# Nanobody substitutions against serine/threonine-protein phosphatase 4 regulatory subunit 3

The target is serine/threonine-protein phosphatase 4 regulatory subunit 3: MSDTRRRVKVYTLNEDRQWDDRGTGHVSSTFVERLKGISLLVRAESDGSLLLESKISPNTAYQKQQDTLIVWSEADNYDLALSFQEKAGCDEIWEKICQVNWSRVGIFCFCCFVSLCWSTGLSPLRI

The starting nanobody, numbered sequentially rather than by an antibody scheme: DVQLQASGGGSVQAGGSLRLSCVASQNISSFNSLGWYRQVPGSQRERVALIQFGSITYAGSVEGRFTISRDNAKNSIYLQMNNLKPEDSAVYYCRAEDFDSYWGQGTQVTVSS

Predicted starting complex, target first:
């Protein structure tokens, strides 16, 4: 009936360091041929338009915060957040991100990033 | 669904202070974004002060003069406005947002020279 587990709101961080609401939709992960990788897609529930198409990259520092938020940077000054309606949905997408990135760090991805994000708010760490 | 009731507006001379209040009909701790916007007739609403995921931001024109705060026990958010200027005159709207957006009815602030 309801697909609330995949329901997310997409945010982008603007130049004033405020999160812009880009819309509400449903997140999925699938292989995208053009991107040559497993990618996160969000389809707007209002009109079915694509709010997000983002390849899961092993060079991206994804952060899970507050049980329901996944934050990362696509490029310099392009920070993104997915806010999940349900913790279970956030956990499912987080697990997929970690599975795609497994070969780089193994279990390291789960342990180290959780503790580093609590004090800095929503922006991912930049190296 | 969620009702927001804004109050505290009024008329004040430049340099004066006002405190706006916004009371929600339900618990505000679950919202992704809480804040204050303002609108001058003929213009779009502009962001004034936001609390998003626990972080506070201000429009540059009000930074240092305005302070947003919240009281979860009273389901309320506040805007303390100090050193008011004529260009701060507007209708001020509170907003709460999770997967839907909810707006207060607005409260008029008028700052005279």
């Amino acid at each position: 009936m309801s697909d609330t587990r995949r329901r997310v709101k997409v945010y982008t961080l603007n130049e004033d360091r405020q999160w812009d609401d880009r819309g509400t939709g449903h997140v999925s992960s699938t292989f995208v041929e053009r991107l040559k990788g497993i990618s996160l897609l969000v389809r707007a529930e209002s009109d079915g338009s694509l709010l997000l198409e983002s390849k899961i990259s092993p060079n991206t520092a994804y952060q899970k915060q507050q049980d329901t938020l996944i934050v990362w940077s696509e490029a310099d000054n392009y920070d993104l957040a997915l806010s999940f309606q349900e913790k279970a949905g956030c956990d499912e997408i987080w697990e997929k991100i970690c599975q795609v990135n497994w070969s780089r760090v193994g279990i390291f991805c789960f342990c180290c990033f959780v503790s580093l994000c609590w004090s800095t708010g929503l922006s991912p760490l930049r190296i | 669904d969620v009702q927001l009731q804004a109050s505290g507006g009024g008329s004040v001379q430049a340099g004066g202070s006002l405190r706006l209040s916004c009371v929600a009909s339900q618990n505000i701790s679950s919202f992704n974004s809480l804040g204050w916007y303002r609108q001058v007739p003929g213009s779009q609403r502009e962001r004034v002060a936001l609390i998003q995921f626990g972080s506070i931001t201000y429009a540059g024109s009000v930074e240092g003069r305005f302070t947003i705060s919240r009281d979860n026990a009273k389901n309320s958010i506040y805007l303390q406005m100090n050193n008011l200027k004529p260009e701060d005159s507007a209708v001020y709207y509170c907003r709460a947002e999770d997967f839907d957006s909810y707006w207060g009815q607005g409260t008029q602030v008028t700052v005279s020279s």

All structures and effects on binding described here are computed predictions, not measurements.

## The CDR2 and CDR3 phenylalanines

What happens when the binder takes Leu50 to Thr, Phe53 to Leu, Tyr58 to Lys and Phe99 to Ile together? Predicted affinity decreases sharply from the starting design, which remains the current lead. Leu50 and Tyr58 only graze target Gln18, but both phenylalanines make broad contacts, so they are the likelier source of the loss. The variant has no reliable bound structure, and no single substitution can be blamed.

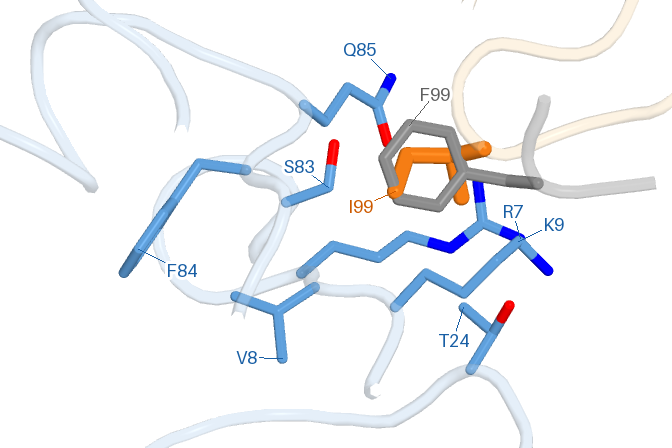
Binder Phe99 to Ile beside target Arg7, Val8, Lys9 and Phe84, with the old side chain gray, the new one orange and target residues blue. Throughout, dashed lines are the polar contacts of just the one model drawn; some don't hold up in repeat predictions, and the text doesn't count them.

What does Phe53 to Ser do alone? It causes a large decrease in predicted affinity. The CDR2 ring lies against target Tyr11, Trp19, Leu69, Ser83 and Leu122, a mostly hydrophobic patch. Small, polar serine probably leaves that surface uncovered, though its own placement is uncertain.

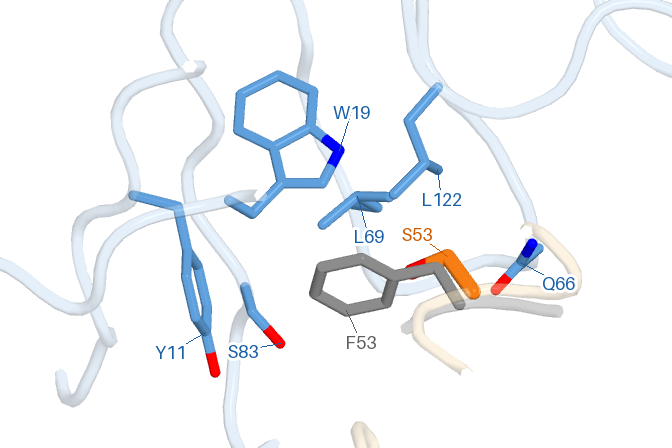
Phe53 to Ser, overlaid on the earlier pose, near target Tyr11, Trp19 and Leu69.

And Phe99 to Asp? Predicted affinity decreases steeply. In CDR3, Phe99 rests against target Arg7, Val8, Lys9, Thr24, Ser83, Phe84 and Gln85, and its backbone hydrogen-bonds to Thr24. The aspartate variant cannot be placed reliably. Despite its positive residues, this site seems to value nonpolar bulk over a complementary charge.

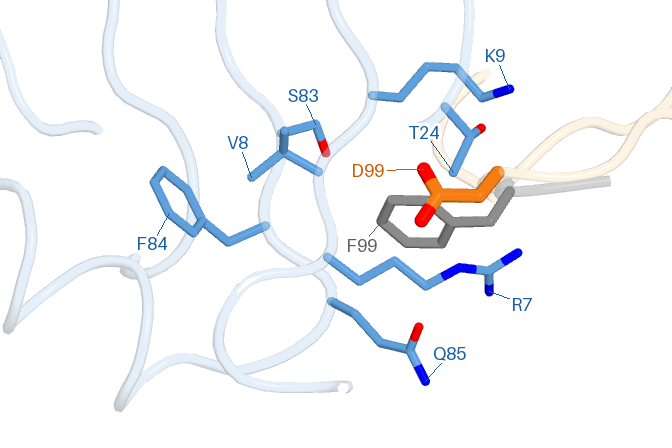
Phe99 to Asp, overlaid on the earlier pose, near target Arg7, Lys9 and Thr24.

## CDR2 and the target's Gln18 and Trp19

How do Leu50 to Ser, Gln52 to Gly and Phe53 to Ile fare? Together they greatly decrease predicted affinity, leaving no dependable complex. Besides removing the ring at 53, this design deletes the Gln52 side chain, which leans on target Trp19 and hydrogen-bonds to its backbone. Either loss could matter.

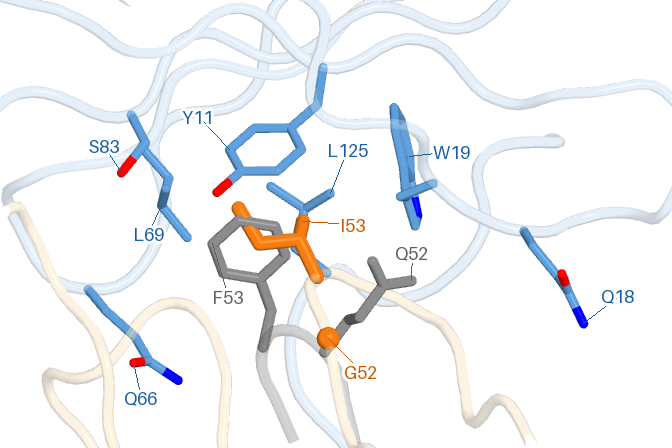
Phe53 to Ile and Gln52 to Gly beside target Tyr11, Gln18 and Trp19.

What about Gln52 to Ala by itself? The decrease in predicted affinity is large, and the binding mode becomes uncertain. A methyl group cannot make glutamine's hydrogen bond and offers much less surface to target Trp19, suggesting that this position needs a longer side chain.

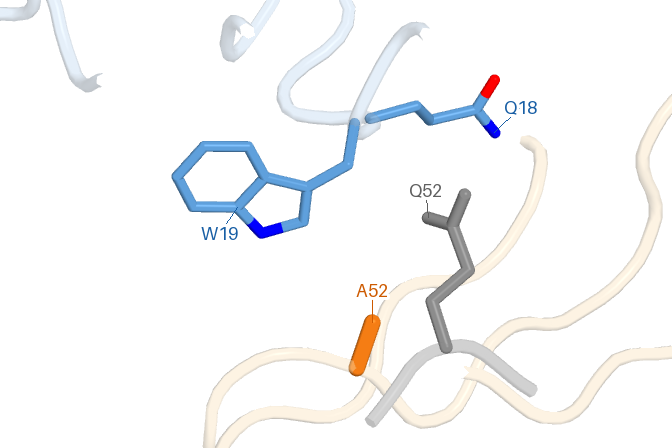
Gln52 to Ala beside target Gln18 and Trp19.

What follows from Thr57 to Ser? Predicted affinity is about the same, and the current lead stays. Threonine touches and hydrogen-bonds to target Gln18, whereas serine only brushes target Asp16, Arg17 and Gln18. Binder Phe99 also loses its bond to target Thr24 and its contact with Ser83. These interactions appear dispensable here.

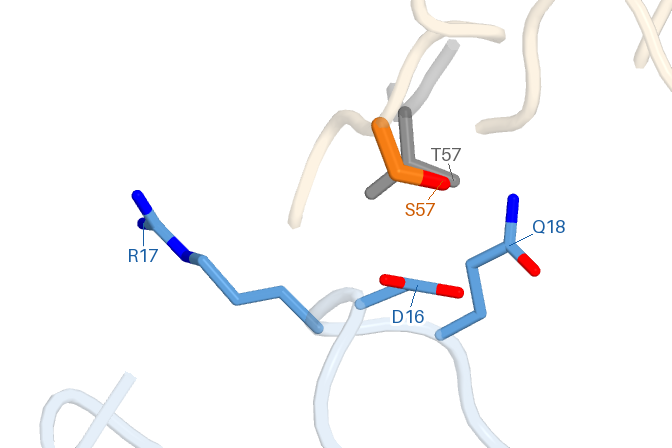
Thr57 to Ser beside target Asp16, Arg17 and Gln18.

How does a design with Phe53 to Tyr, Ser55 to Asn, Thr57 to Leu and Phe99 to Ile compare? Its predicted affinity decreases greatly. Ser55 has no consistent contact to lose, but leucine cannot keep the side-chain bond from 57 to target Gln18, and both phenylalanine sites change at once. Without a trustworthy structure, the cause stays open.

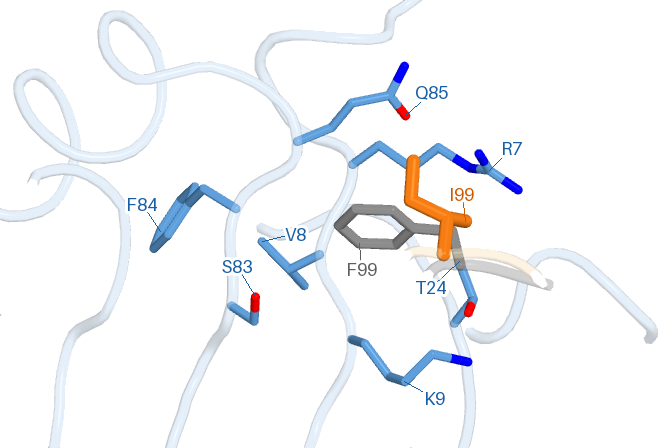
Phe99 to Ile, overlaid on the earlier pose, near target Val8, Lys9 and Phe84.

## Around the target's Tyr11

What comes of Asn32 to Trp, Leu50 to Asp, Phe53 to Ser and Tyr58 to Phe? Predicted affinity decreases sharply, with no convincing placement of the binder. In CDR1, Asn32 touches target Tyr11 and hydrogen-bonds to it and to Ser83, an arrangement that bulky tryptophan may disrupt. However, Phe53 to Ser already causes a large loss alone, so little can be concluded about the others.

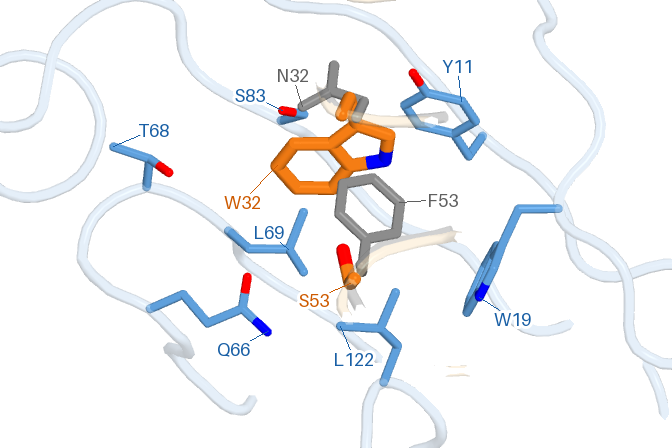
Asn32 to Trp and Phe53 to Ser, overlaid on the earlier pose, near target Tyr11, Trp19 and Ser83.

What does Phe53 to Leu do alone? Predicted affinity increases, and this design becomes the current lead. Leucine keeps contact with target Tyr11 and Trp19 while giving up Leu69, Ser83 and Leu122. The binder shifts: its Gln52 now lies against target Tyr11 instead of Trp19, and its Ser55 meets target Gln18 and hydrogen-bonds to the Trp19 backbone. Framework Arg47 loses its hydrogen bond to target Gln18 and its salt bridge to Asp20. A smaller but still hydrophobic side chain may let CDR2 settle more favorably.

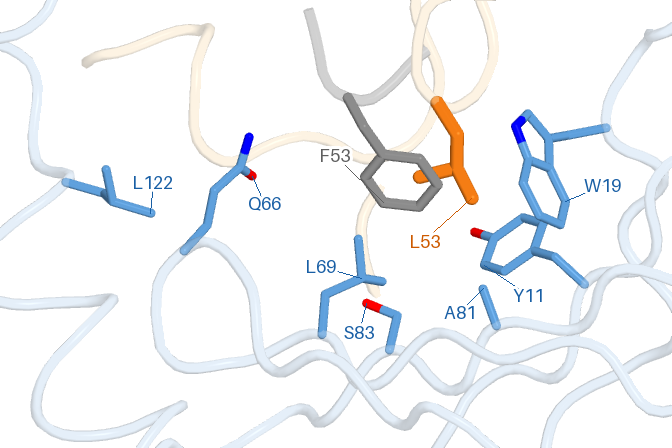
Phe53 to Leu beside target Tyr11, Trp19 and Leu69.

From this lead, what do Asn32 to Met, Leu53 to Phe, Thr57 to Asn and Phe99 to Glu bring? They bring a large decrease in predicted affinity and an uncertain complex. Methionine is poorly suited to replace the hydrogen bonds to target Tyr11 and Ser83, and position 53 reverts. Glu99 also echoes the unfavorable Asp99, so several causes are plausible.

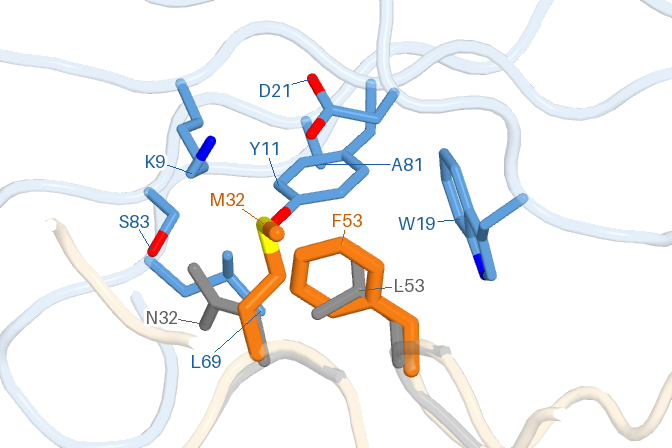
Leu53 to Phe and Asn32 to Met, overlaid on the earlier pose, near target Tyr11, Trp19 and Ser83.

How about Gln52 to Leu, Leu53 to Glu, Ile56 to His and Asp98 to Gln? Predicted affinity decreases steeply, and the new contacts cannot be read reliably. In the current lead, Gln52 bonds to target Trp19, the Ile56 backbone bonds to target Gln18, and Asp98 skims target Lys9. Putting a charge at 53, against the target's aromatic rings, is a plausible cost but is not tested alone.

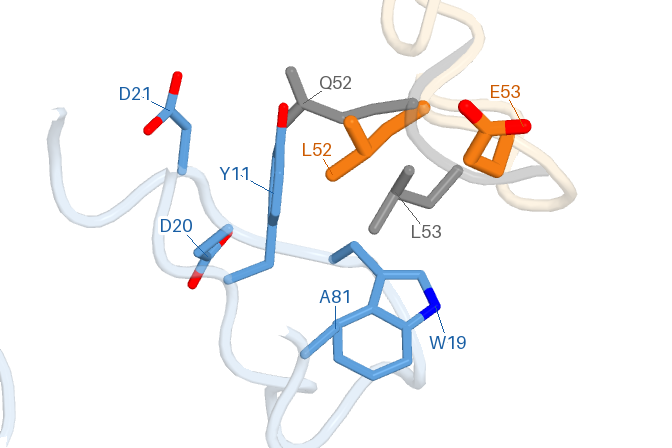
Leu53 to Glu and Gln52 to Leu, overlaid on the earlier pose, near target Tyr11 and Trp19.

## Binder positions 55 and 99

What is the effect of Leu53 to Tyr, Ser55 to Val and Phe99 to Leu? A large decrease in predicted affinity follows. Tyrosine adds bulk beside target Tyr11 and Trp19, valine lacks serine's hydroxyl for bonding to Trp19, and position 99 loses its ring. No dependable structure emerges to separate these effects.

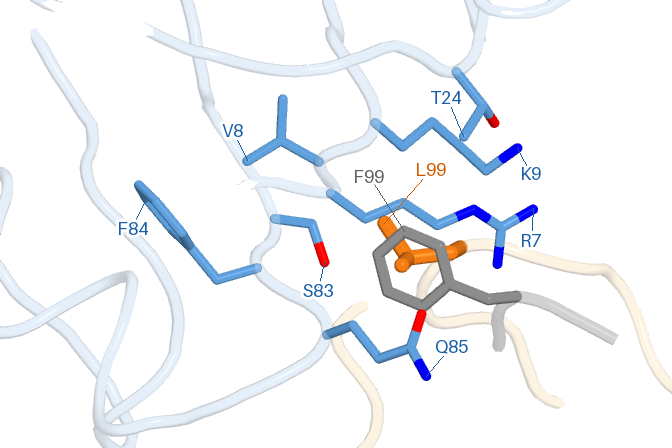
Phe99 to Leu beside target Arg7, Lys9 and Phe84.

And Ser55 to Leu alone? Predicted affinity decreases. Leucine rests on target Trp19 but gives up serine's bond to that residue's backbone and its contact with Gln18. Binder Gln52 trades its own Trp19 hydrogen bond for packing, and binder Ile56 loses its bond to target Gln18. In this setting, the added nonpolar contact apparently does not repay the lost bonds.

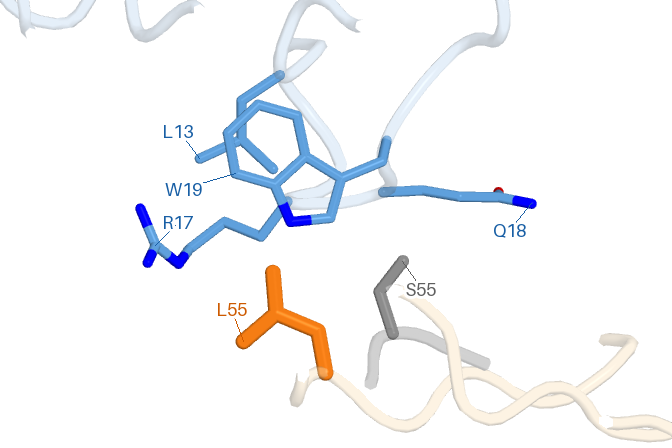
Ser55 to Leu beside target Leu13, Gln18 and Trp19.

Where do Leu53 to Ile, Ser55 to Asn and Phe99 to Tyr take the design? Predicted affinity decreases greatly, and the binder's position becomes unclear. The substitutions look conservative, yet all alter contact residues: 53 and 55 against target Trp19, and 99 against target Arg7 through Lys9. Changed branching or added length may fit poorly, but the contacts do not settle this.

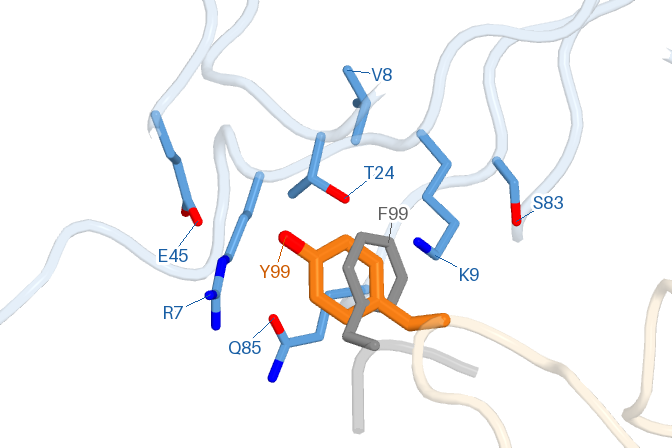
Phe99 to Tyr beside target Arg7, Lys9, Thr24 and Glu45.

## CDR1 and CDR3 near the target's Ser83

What happens with Ser29 to Asn, Asn32 to Asp, Gln52 to Leu and Asp98 to Lys? Predicted affinity increases, and all four join Leu53 in the current lead. Where Asp98 only skims target Lys9, the longer Lys98 hydrogen-bonds to target Thr68 and Ser83. Asp32 preserves the bonds to target Tyr11 and Ser83, while Asn29 gains a faint contact with target Gln66.

Leu52 lies against target Tyr11 and Trp19 without glutamine's hydrogen bond, but the binder's Leu53 backbone now bonds to Trp19. Binder Glu97 loses both its salt bridge to target Lys9 and its unfavorable closeness to Asp21. The new Lys98 bonds are an attractive explanation, although the gain belongs to the whole set.

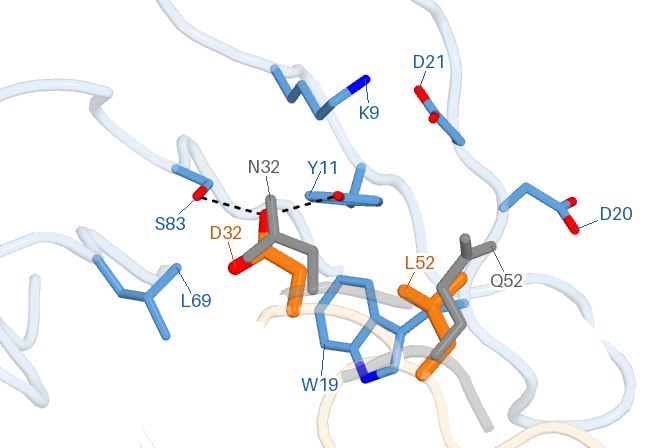
Asn32 to Asp and Gln52 to Leu beside target Tyr11, Trp19 and Ser83.

How does this lead respond to Asp32 to Gly, Gly54 to Arg, Ser55 to Leu and Phe99 to Tyr? Its predicted affinity decreases sharply, with no reliable complex. Glycine removes the side chain that bonds to target Tyr11 and Ser83. Gly54 has no lasting contact, but replacing it may restrict the loop's shape. Changes at the contact positions 55 and 99 could also contribute.

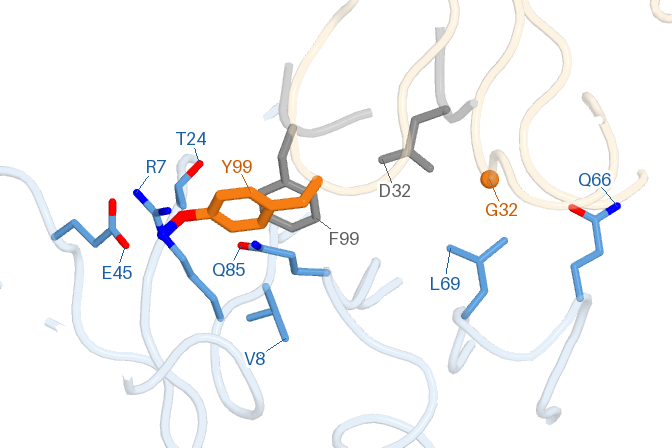
Phe99 to Tyr and Asp32 to Gly with target Arg7, Thr24, Leu69 and Gln85.

## The surfaces at the target's Trp19 and Arg7

What does Ser55 to Phe do? Predicted affinity is essentially unchanged, so the current lead keeps serine. The ring spreads across target Leu13, Arg17 and Trp19, replacing serine's Gln18 contact and Trp19 hydrogen bond, while binder Asp32 loses its packing against target Tyr11. The broader surface may roughly offset those losses.

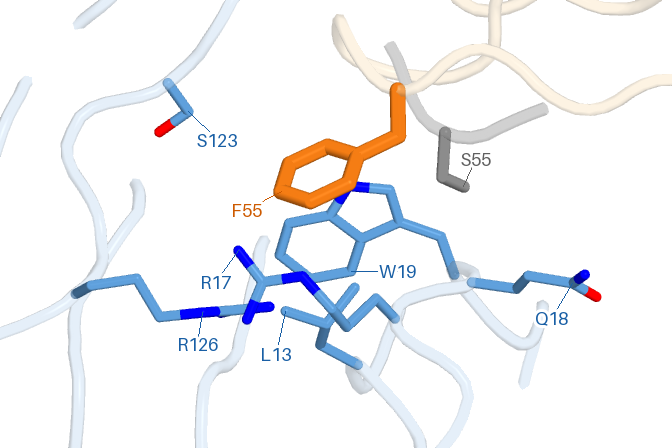
Ser55 to Phe beside target Leu13, Arg17 and Trp19.

What about Leu52 to Arg, Ser55 to Leu and Thr57 to Ser? The combination increases predicted affinity and becomes the current lead. Arg52 keeps contact with target Tyr11 and Trp19 and adds a hydrogen bond to the Trp19 backbone. Leu55 rests on that tryptophan in place of serine's contacts, and Ser57 still meets target Gln18. Binder Lys98 gains a bond to the target's Phe84 backbone.

There are apparent costs: Leu53 loses its backbone bond to target Trp19, Phe99 leaves target Ser83, and Glu97 again approaches target Asp21. Leu55 alone lowers predicted affinity in an earlier lead, and Ser57 alone is neutral. Arginine, with its long stem and hydrogen-bonding tip, may therefore compensate, but no design isolates it.

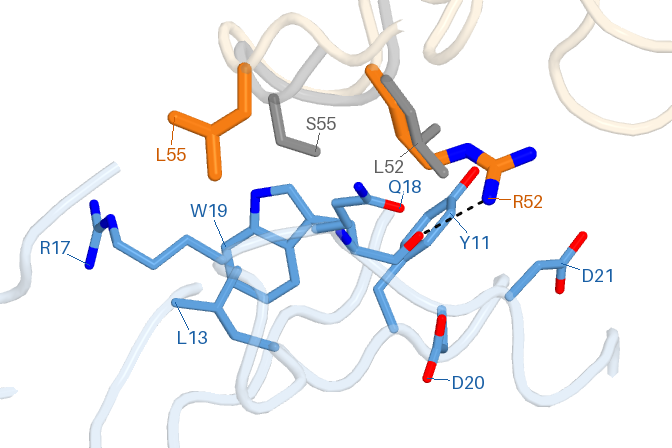
Leu52 to Arg and Ser55 to Leu beside target Tyr11, Gln18 and Trp19.

How does Phe99 to Leu fare alone? Predicted affinity holds about steady, and the current lead retains phenylalanine. Leucine keeps the contacts with target Arg7, Val8, Lys9, Thr24 and Gln85, but not Phe84. Binder Lys98 also loses its Phe84 bond, while binder Asp100 gains a salt bridge to target Arg7. In this background, a ring seems unnecessary if hydrophobic bulk remains.

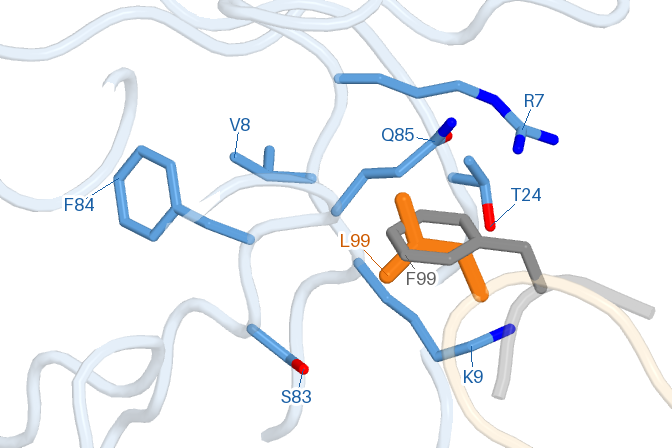
Phe99 to Leu beside target Arg7, Thr24, Phe84 and Gln85.

## What this target wants from a binder

The best design overall carries Ser29 to Asn, Asn32 to Asp, Gln52 to Arg, Phe53 to Leu, Ser55 to Leu, Thr57 to Ser and Asp98 to Lys. Its predicted affinity is far above that of the start, and its interface is modelled with confidence.

Its sequence is: DVQLQASGGGSVQAGGSLRLSCVASQNINSFDSLGWYRQVPGSQRERVALIRLGLISYAGSVEGRFTISRDNAKNSIYLQMNNLKPEDSAVYYCRAEKFDSYWGQGTQVTVSS

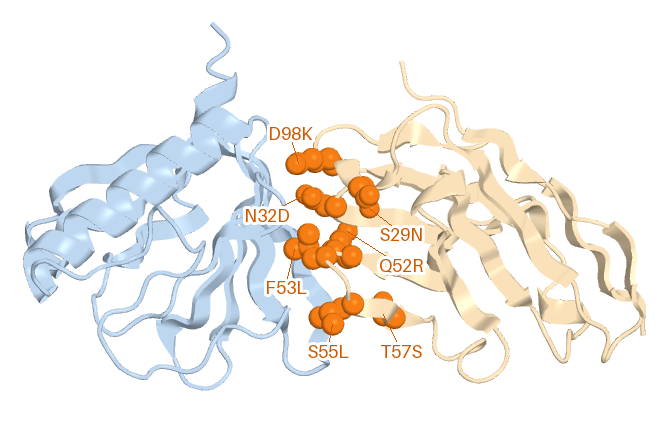
The whole final complex, with the target pale blue, the binder pale orange and side chains that differ from the start as orange spheres.

The predictions favor a CDR2 that covers target Tyr11 and Trp19. At binder position 53, leucine does better than phenylalanine, and serine does far worse. Position 52 appears to need reach: glutamine, leucine and arginine all feature in leads, with arginine supplying both packing and a hydrogen bond. Position 55 seems to depend on its neighbors, while 57 accepts threonine or serine beside target Gln18.

Elsewhere, the favored designs have asparagine or aspartate at 32 to bond with target Tyr11 and Ser83, and lysine at 98 to reach target Thr68 and the Phe84 backbone, though neither position is tested alone. Position 99 suits a sizeable hydrophobic side chain against target Arg7 through Lys9: phenylalanine or, in the best design's background, leucine.

The predictions argue against very small side chains at binder positions 52 and 53, and against an acidic one at 99. They also suggest caution in changing 53 and 99 together, since every design that does so, always alongside other substitutions, loses much of its predicted affinity.